Substitutions in a minibinder against a 4Fe-4S ferredoxin-type domain-containing protein

Target sequence: MKVLELSGGFEVKVLWDRCKGCGYCIDICPRDVLDFSDALNRRGYHPPFAKHPQRCVGCRLCEVICPDFAIYIEERPGTENP

Starting binder sequence: GKFSYKDFDSPLEELSYVIMLYLRGKDADKDEIREVIEENVEAGYEEDLRRLARKMAKIDPELARLIREVLAQ

Backbone model:
């Protein structure tokens, strides 16, 4: 690949073992990005994951609503593959 | 209050719930949010509230101000 990576979308990051599985981030997301994982974390909950990551617009509502500070958004560097 | 039928693990989880309802246009208002912020202060969650206010400032400045007002009381 010869093309410099360019700026783009957003990544949803989850601090896996901080989550208590309340689902508020899933409920608040206006773009239906998130869903519960099938796996359990160390605390016995199902943390969220980005089921439809391409829908994320970086609004950070999931980040501010999380009572455990377990989810946050990072701006992903763009990638161009001609 | 009107959220007594929910089983919350902490006052901070309750606060997140009422803020979520407010942001979604549901049956919650700033007076209810203020009460739950006050409960969080009484329960010793001041540092978590400061963190929330910082994150909220770019999302909903009025909610961020409300949190900071209660913290300053």

All structures and effects described here came from computational prediction, and none was confirmed by experiment.

1. The first candidate carried Tyr17→Gln + Ile59→Trp, and the modelled interface deteriorated sharply. In the starting binder, Tyr17 on helix 1 lay against target Tyr24, and Ile59 on helix 3 against target Arg60 and Val64. The candidate could not be placed reliably, so the lost aromatic ring and the added bulk were both possible causes.

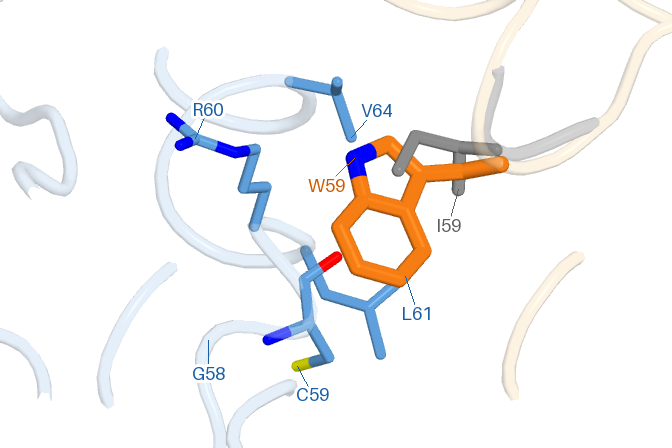
Ile59→Trp overlaid on the earlier pose near target Arg60 and Val64, with the old side chain gray, the new one orange and target residues blue. In every panel, a dashed line is a polar contact in that particular model; the text follows the consensus of the predictions, so the two can differ.

2. Asp9→Tyr + Asp48→Val was predicted to be highly damaging. The binder's loop residue Asp9 had only grazed target Lys20, while Asp48 on helix 3 had rested on target Phe69. A greasy valine might have seemed a natural partner for that ring, but with both carboxylates gone no dependable binding arrangement emerged.

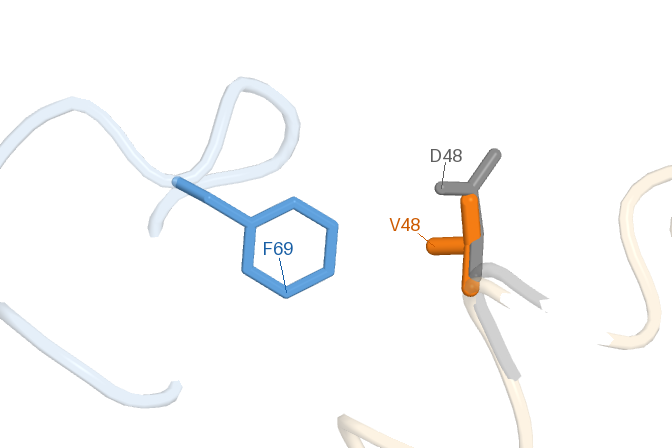
Asp48→Val overlaid on the earlier pose beside target Phe69.

3. With Tyr17→Val + Met20→Tyr, predicted affinity was much lower. Binder Met20 had reached across target Tyr24, Ile28 and Ile65, a hydrophobic patch suited to a flexible chain. A rigid ring may have fitted poorly there, or Tyr17 may have been missed; the model was too uncertain to say.

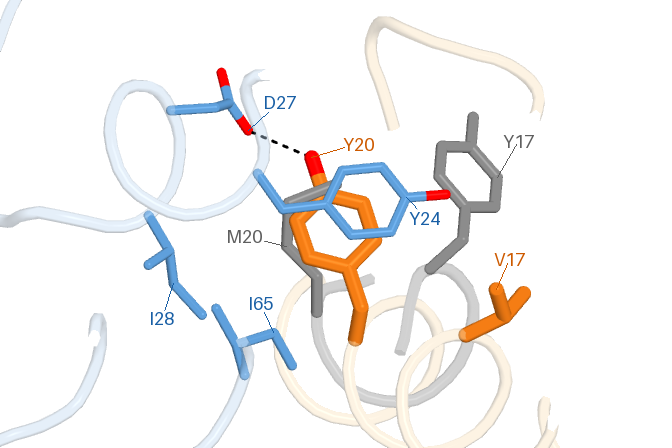
Met20→Tyr and Tyr17→Val with target Tyr24, Asp27, Ile28 and Ile65.

4. Tyr17→Trp + Ile19→Glu was predicted to be strongly deleterious, again without a trustworthy pose. Binder position 17, next to target Tyr24, stayed aromatic but grew. Ile19 on helix 1 had touched target Ile65, and putting a charge against that hydrocarbon was plausibly costly.

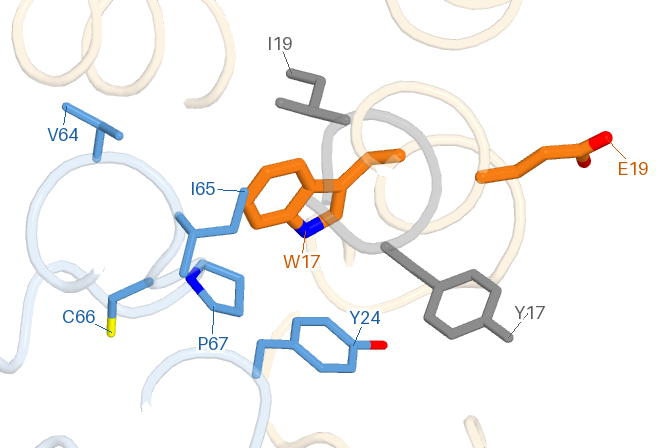
Ile19→Glu and Tyr17→Trp overlaid on the earlier pose near target Tyr24 and Ile65.

5. After Ser16→Ile + Lys55→His, the modelled interface deteriorated severely and the binder's placement became uncertain. Its Ser16 on helix 1 had nestled against target Tyr24 and Pro67 while hydrogen-bonding to the backbone of Ile65. Its Lys55 on helix 3 had contacted target Phe69 and formed a salt bridge with Glu63. Isoleucine has no hydroxyl and histidine is short and mostly uncharged, so both polar links were probably forfeited.

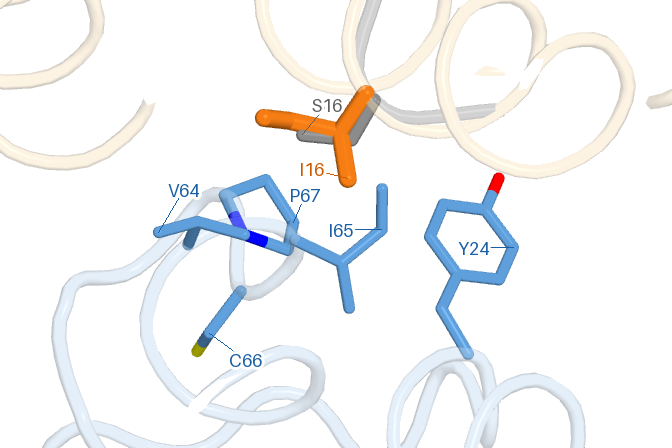
Ser16→Ile overlaid on the earlier pose near target Tyr24, Ile65 and Pro67.

6. Leu12→Phe + Arg51→His was predicted to be neutral. On binder helix 1, Phe12 kept the leucine's contact with target Pro67 and also reached Phe69. On helix 3, His51 stayed against that same ring without placing a positive charge near target Arg18. These apparent gains brought no net benefit, and the starting sequence remained the working design.

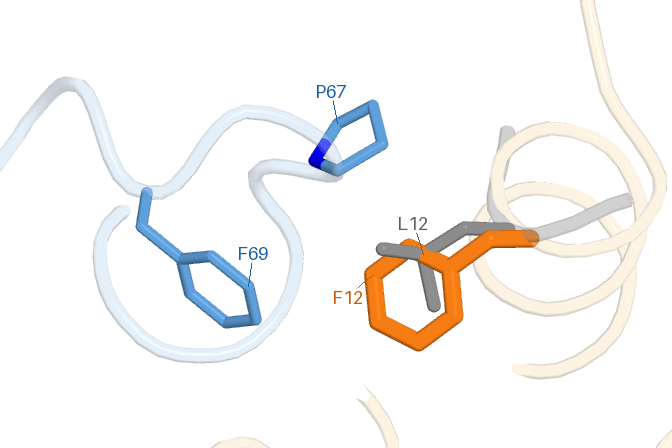
Leu12→Phe with target Pro67 and Phe69.

7. With Arg24→Lys + Lys58→Arg, the modelled interface improved. Binder Arg24 on helix 1 had simply leaned on target Ile28. Lysine kept that contact and added both a salt bridge to target Asp27 and a hydrogen bond to its backbone, while binder Leu23 also met Ile28. Position 58 on helix 3 had no consistent partner before or after, making Lys24 the likelier contributor, though it was not tested alone. Both substitutions entered the working design.

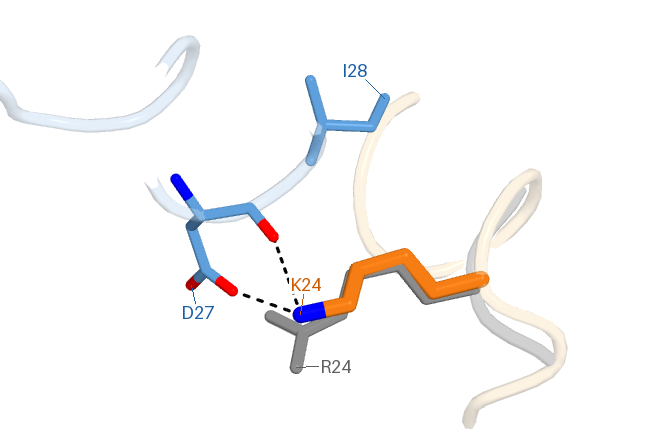
Arg24→Lys with target Asp27 and Ile28.

8. Asp9→Glu + Met20→Leu was predicted to be tolerated, without benefit. The longer Glu9 reached from the binder's loop to form a salt bridge with target Lys20 and a hydrogen bond with Tyr45. Leu20 matched the methionine's contacts with target Tyr24, Asp27, Ile28 and Ile65, and binder Leu52 met target Val64. Exposed polar links compete with water, which may explain the lack of gain. Neither substitution was kept.

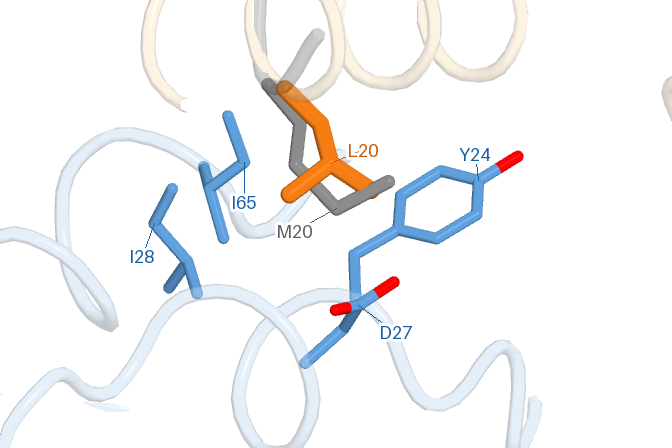
Met20→Leu with target Tyr24, Asp27, Ile28 and Ile65.

9. Met20→Leu + Glu39→Phe left predicted affinity about the same. Binder Leu20 again covered the methionine's patch, and Leu52 again touched target Val64. Position 39 on helix 2 made no lasting contact as either residue. Leucine thus looked like an even exchange for methionine, and the working design stayed as it was.

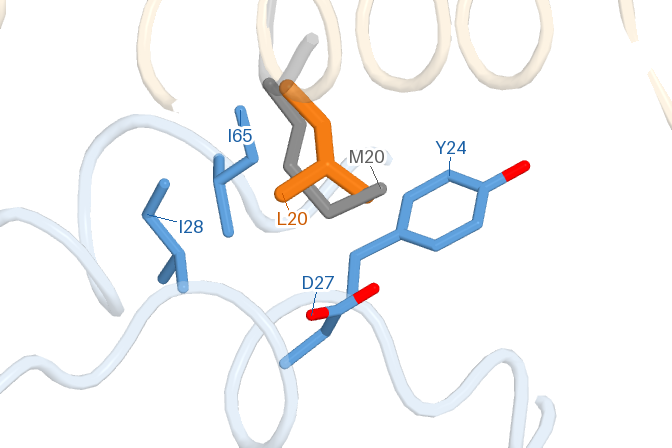
Met20→Leu beside target Tyr24, Asp27, Ile28 and Ile65.

10. For Ile19→Phe + Leu23→Tyr, predicted affinity was far lower. Binder Phe19 only brushed target Val64 and Ile65, where isoleucine had sat firmly on Ile65. Tyr23 kept the contact with target Ile28 and extended to Leu61, but binder Lys24 lost its salt bridge to Asp27. The two rings may have kept helix 1 from seating closely.

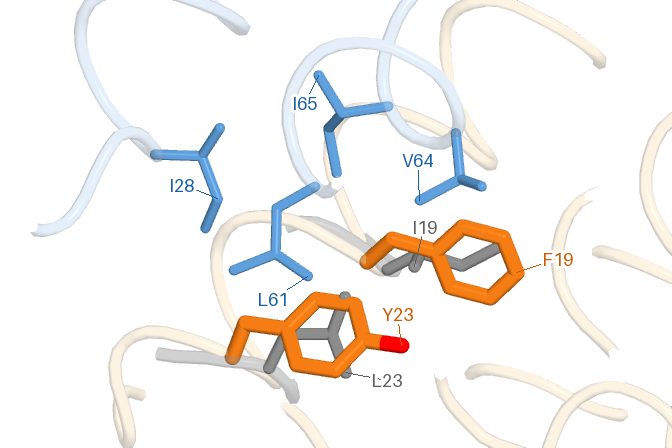
Leu23→Tyr and Ile19→Phe with target Ile28, Leu61, Val64 and Ile65.

11. Lys24→His + Lys55→Tyr was predicted to be very damaging. These binder lysines had supplied the salt bridges to target Asp27 and Glu63, one from each contacting helix. No credible complex was obtained without them, which suggested that at least one of those acids needed a long, positive partner.

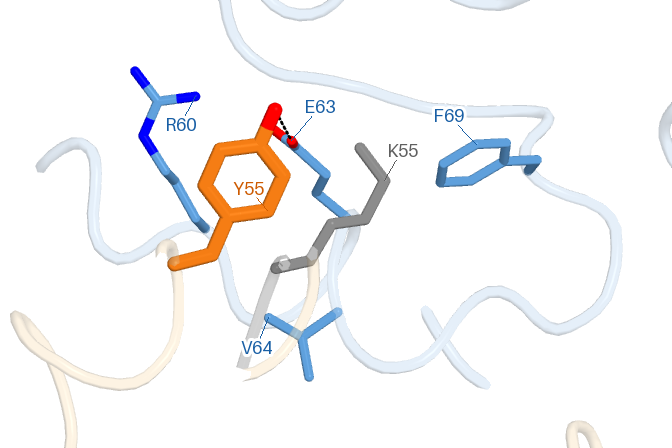
Lys55→Tyr with target Arg60, Glu63, Val64 and Phe69.

12. With Glu14→Gln + Ser16→Ala, the modelled interface deteriorated. Position 14 on binder helix 1 had no regular contact in either form. Ala16 still fitted against target Tyr24 and Pro67 but could not hydrogen-bond to the Ile65 backbone. The missing hydroxyl was the likeliest cause, and Leu52 settling on target Val64 did not make up the loss.

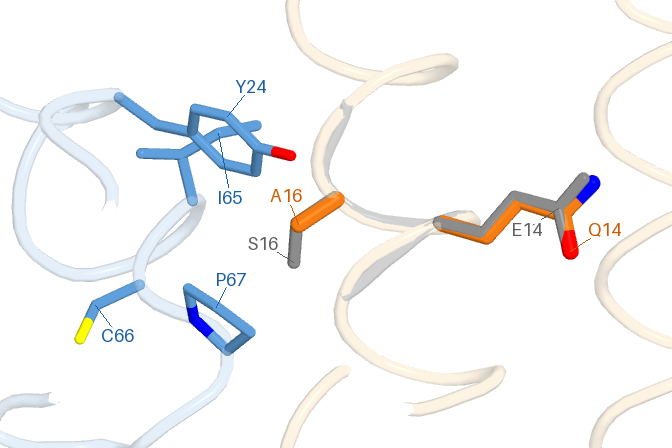
Ser16→Ala and Glu14→Gln with target Tyr24, Ile65, Cys66 and Pro67.

13. Glu13→Trp + Ile19→Leu was predicted to be markedly deleterious. Glu13 on binder helix 1 had lain against target Tyr24 and Pro67. Tryptophan left Tyr24, spread over Lys20, Cys22, Pro67 and Asp68, and hydrogen-bonded to Asp68. Meanwhile binder Leu19 scarcely reached target Ile65, and Lys55 came off Phe69. The new contacts apparently could not replace the established ones.

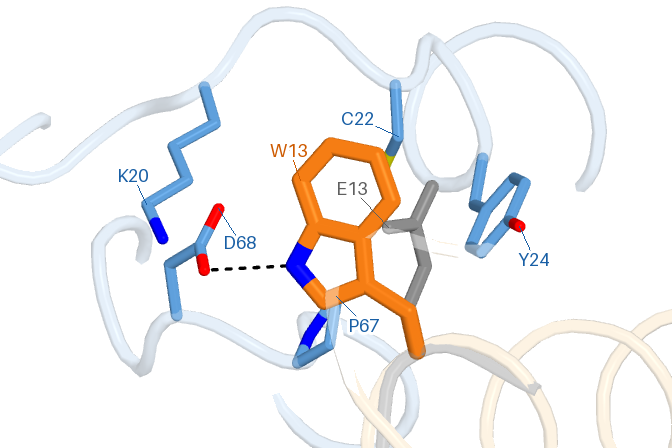
Glu13→Trp with target Lys20, Cys22, Tyr24, Pro67 and Asp68.

14. Met20→Trp + Leu23→Phe gave much lower predicted affinity. Binder Trp20 hydrogen-bonded to target Asp27 but gave up Tyr24, and Phe23 moved from target Ile28 to Leu61. Along the same helix, Leu12 lost target Pro67, Lys24 lost its backbone hydrogen bond, and Glu13 left target Tyr24 and neared the like-charged Asp68. Such widespread changes suggested that the bulky rings had displaced the helix.

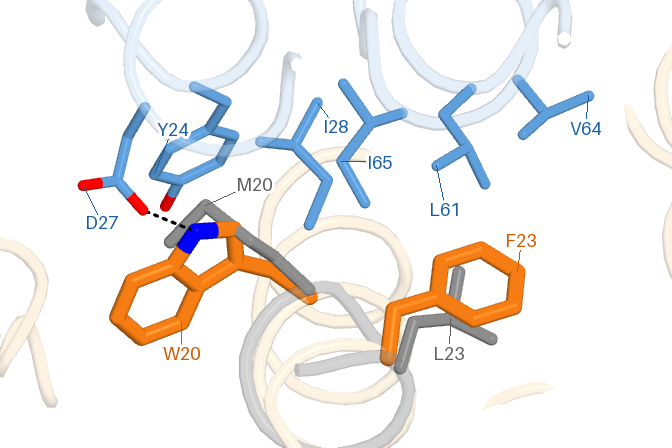
Met20→Trp and Leu23→Phe with target Tyr24, Asp27, Ile28, Leu61 and Ile65.

15. Under Lys24→Met + Asp48→Thr, the modelled interface deteriorated greatly. Binder Met24 touched target Asp27 and Ile28 but offered neither salt bridge nor hydrogen bond, and Met20 lost contact with Asp27. Thr48 still rested on target Phe69. The missing amine was an attractive explanation, although the other candidate that replaced Asp48 had also fared badly.

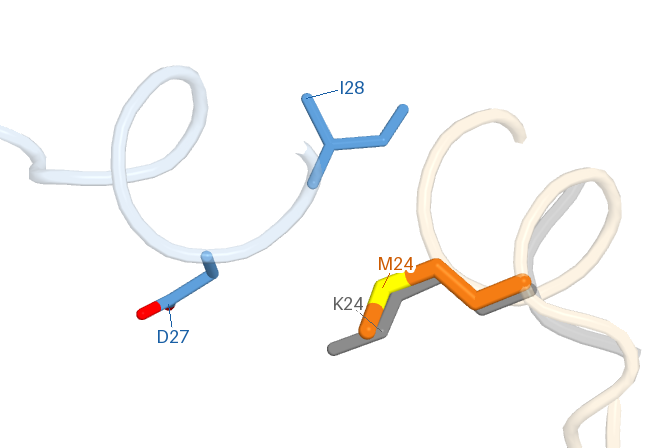
Lys24→Met with target Asp27 and Ile28.

16. Glu13→Thr + Arg51→Ser was predicted to be damaging. Binder Thr13 retained target Tyr24 and Pro67 and added a hydrogen bond to Lys20. Ser51 escaped the like charge of target Arg18 but no longer reached Phe69. Binder Lys55 also lost Phe69, and Leu12 lost Pro67, so thinner coverage of this target loop may have outweighed the polar gains.

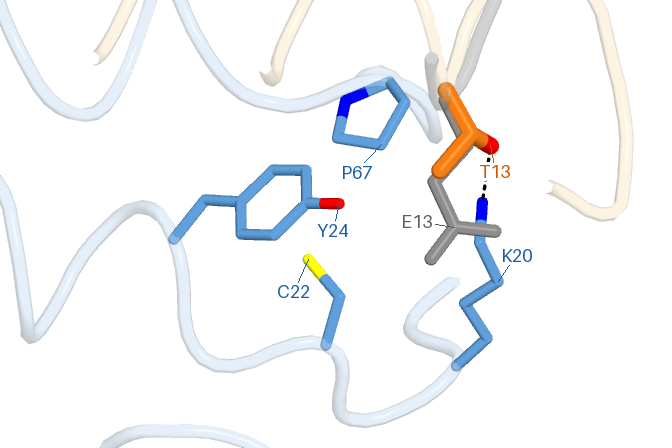
Glu13→Thr with target Lys20, Cys22, Tyr24 and Pro67.

17. Leu12→Met + Met20→Leu was predicted to be beneficial. Binder Met12 lay on target Phe69 instead of Pro67, Leu20 preserved the contacts at its position, and Leu52 met target Val64. Because Leu20 had appeared in two neutral candidates, a flexible methionine against the aromatic ring was the likelier source of the gain, alone or together with Leu20. The working design took on both substitutions.

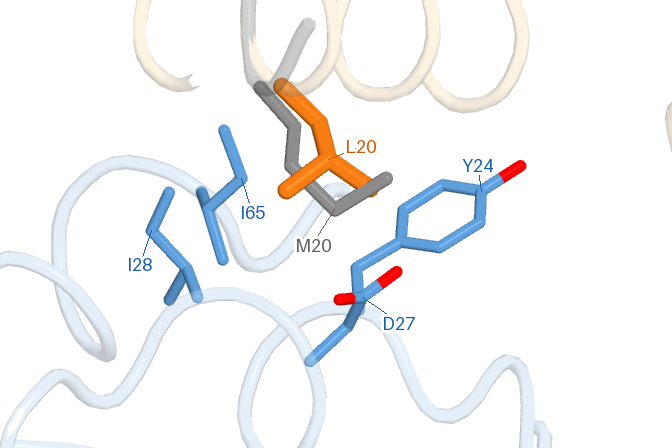
Met20→Leu among target Tyr24, Asp27, Ile28 and Ile65.

18. Asp9→Glu + Ile59→Val was predicted to be neutral. Binder Glu9 hydrogen-bonded to target Tyr45, this time without a salt bridge to Lys20. Val59, one carbon smaller than isoleucine, still contacted target Arg60 and Val64, so a compact branched chain seemed sufficient there. The working design was unchanged.

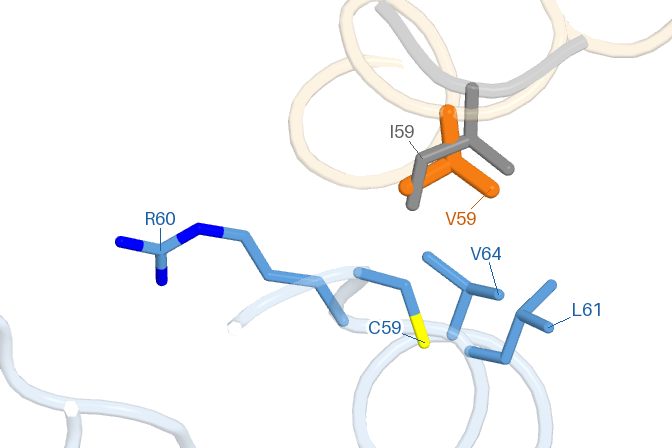
Ile59→Val with target Cys59, Arg60, Leu61 and Val64.

19. With Glu13→Val + Arg51→Gln, predicted affinity was substantially lower. In the working design, Glu13 had come to hydrogen-bond with target Tyr24; valine still touched Tyr24 and Pro67 but could not make that bond. Binder Gln51 stayed on target Phe69 and removed the like charge near Arg18. The lost bond may have mattered, though the contacts did not fully explain so large a drop.

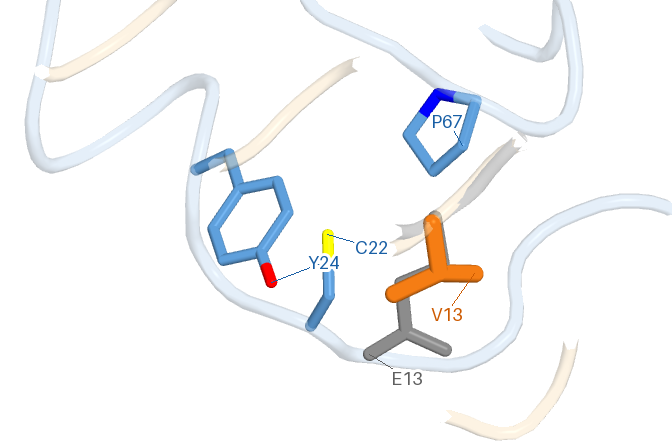
Glu13→Val with target Cys22, Tyr24 and Pro67.

The best design was candidate 17, which carried Leu12→Met + Met20→Leu + Arg24→Lys + Lys58→Arg. Its interface was confidently modelled, and its predicted affinity was far higher than that of the starting binder.

Final binder sequence: GKFSYKDFDSPMEELSYVILLYLKGKDADKDEIREVIEENVEAGYEEDLRRLARKMARIDPELARLIREVLAQ

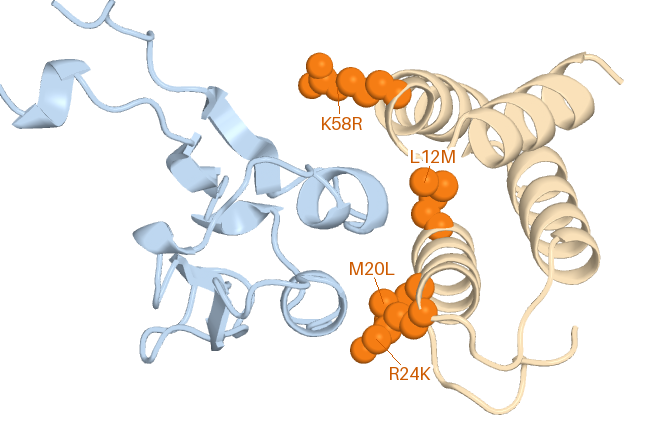
The final complex, with the target pale blue, the binder pale orange and the side chains that differ from the start as orange spheres.

The predictions favored a binder that laid two helices over the target's Tyr24, Ile28, Val64, Ile65, Pro67 and Phe69. On binder helix 1, this meant moderately sized nonpolar chains at Met12, Ile19 and Leu20, with Tyr17 against target Tyr24. On helix 3, Leu52, Met56 and isoleucine or valine at 59 covered target Val64, while Asp48, Arg51, Leu52 and Lys55 surrounded Phe69. Binder Arg58 ended up against the like-charged target Arg60, and its own value remained unclear.

The favored polar groups were a small hydroxyl at binder Ser16 for the target's Ile65 backbone, a hydrogen-bond acceptor at Glu13 for Tyr24, and lysines at 24 and 55 for Asp27 and Glu63. Since substitutions always came in pairs, these individual preferences were inferences. The predictions disfavored candidates that removed those groups, replaced Ile19, Tyr17 or Asp48, or put large rings at binder positions 13, 20, 23 or 59. Extra polar contacts from position 9 brought no evident advantage, and neither did removing the positive charge near target Arg18.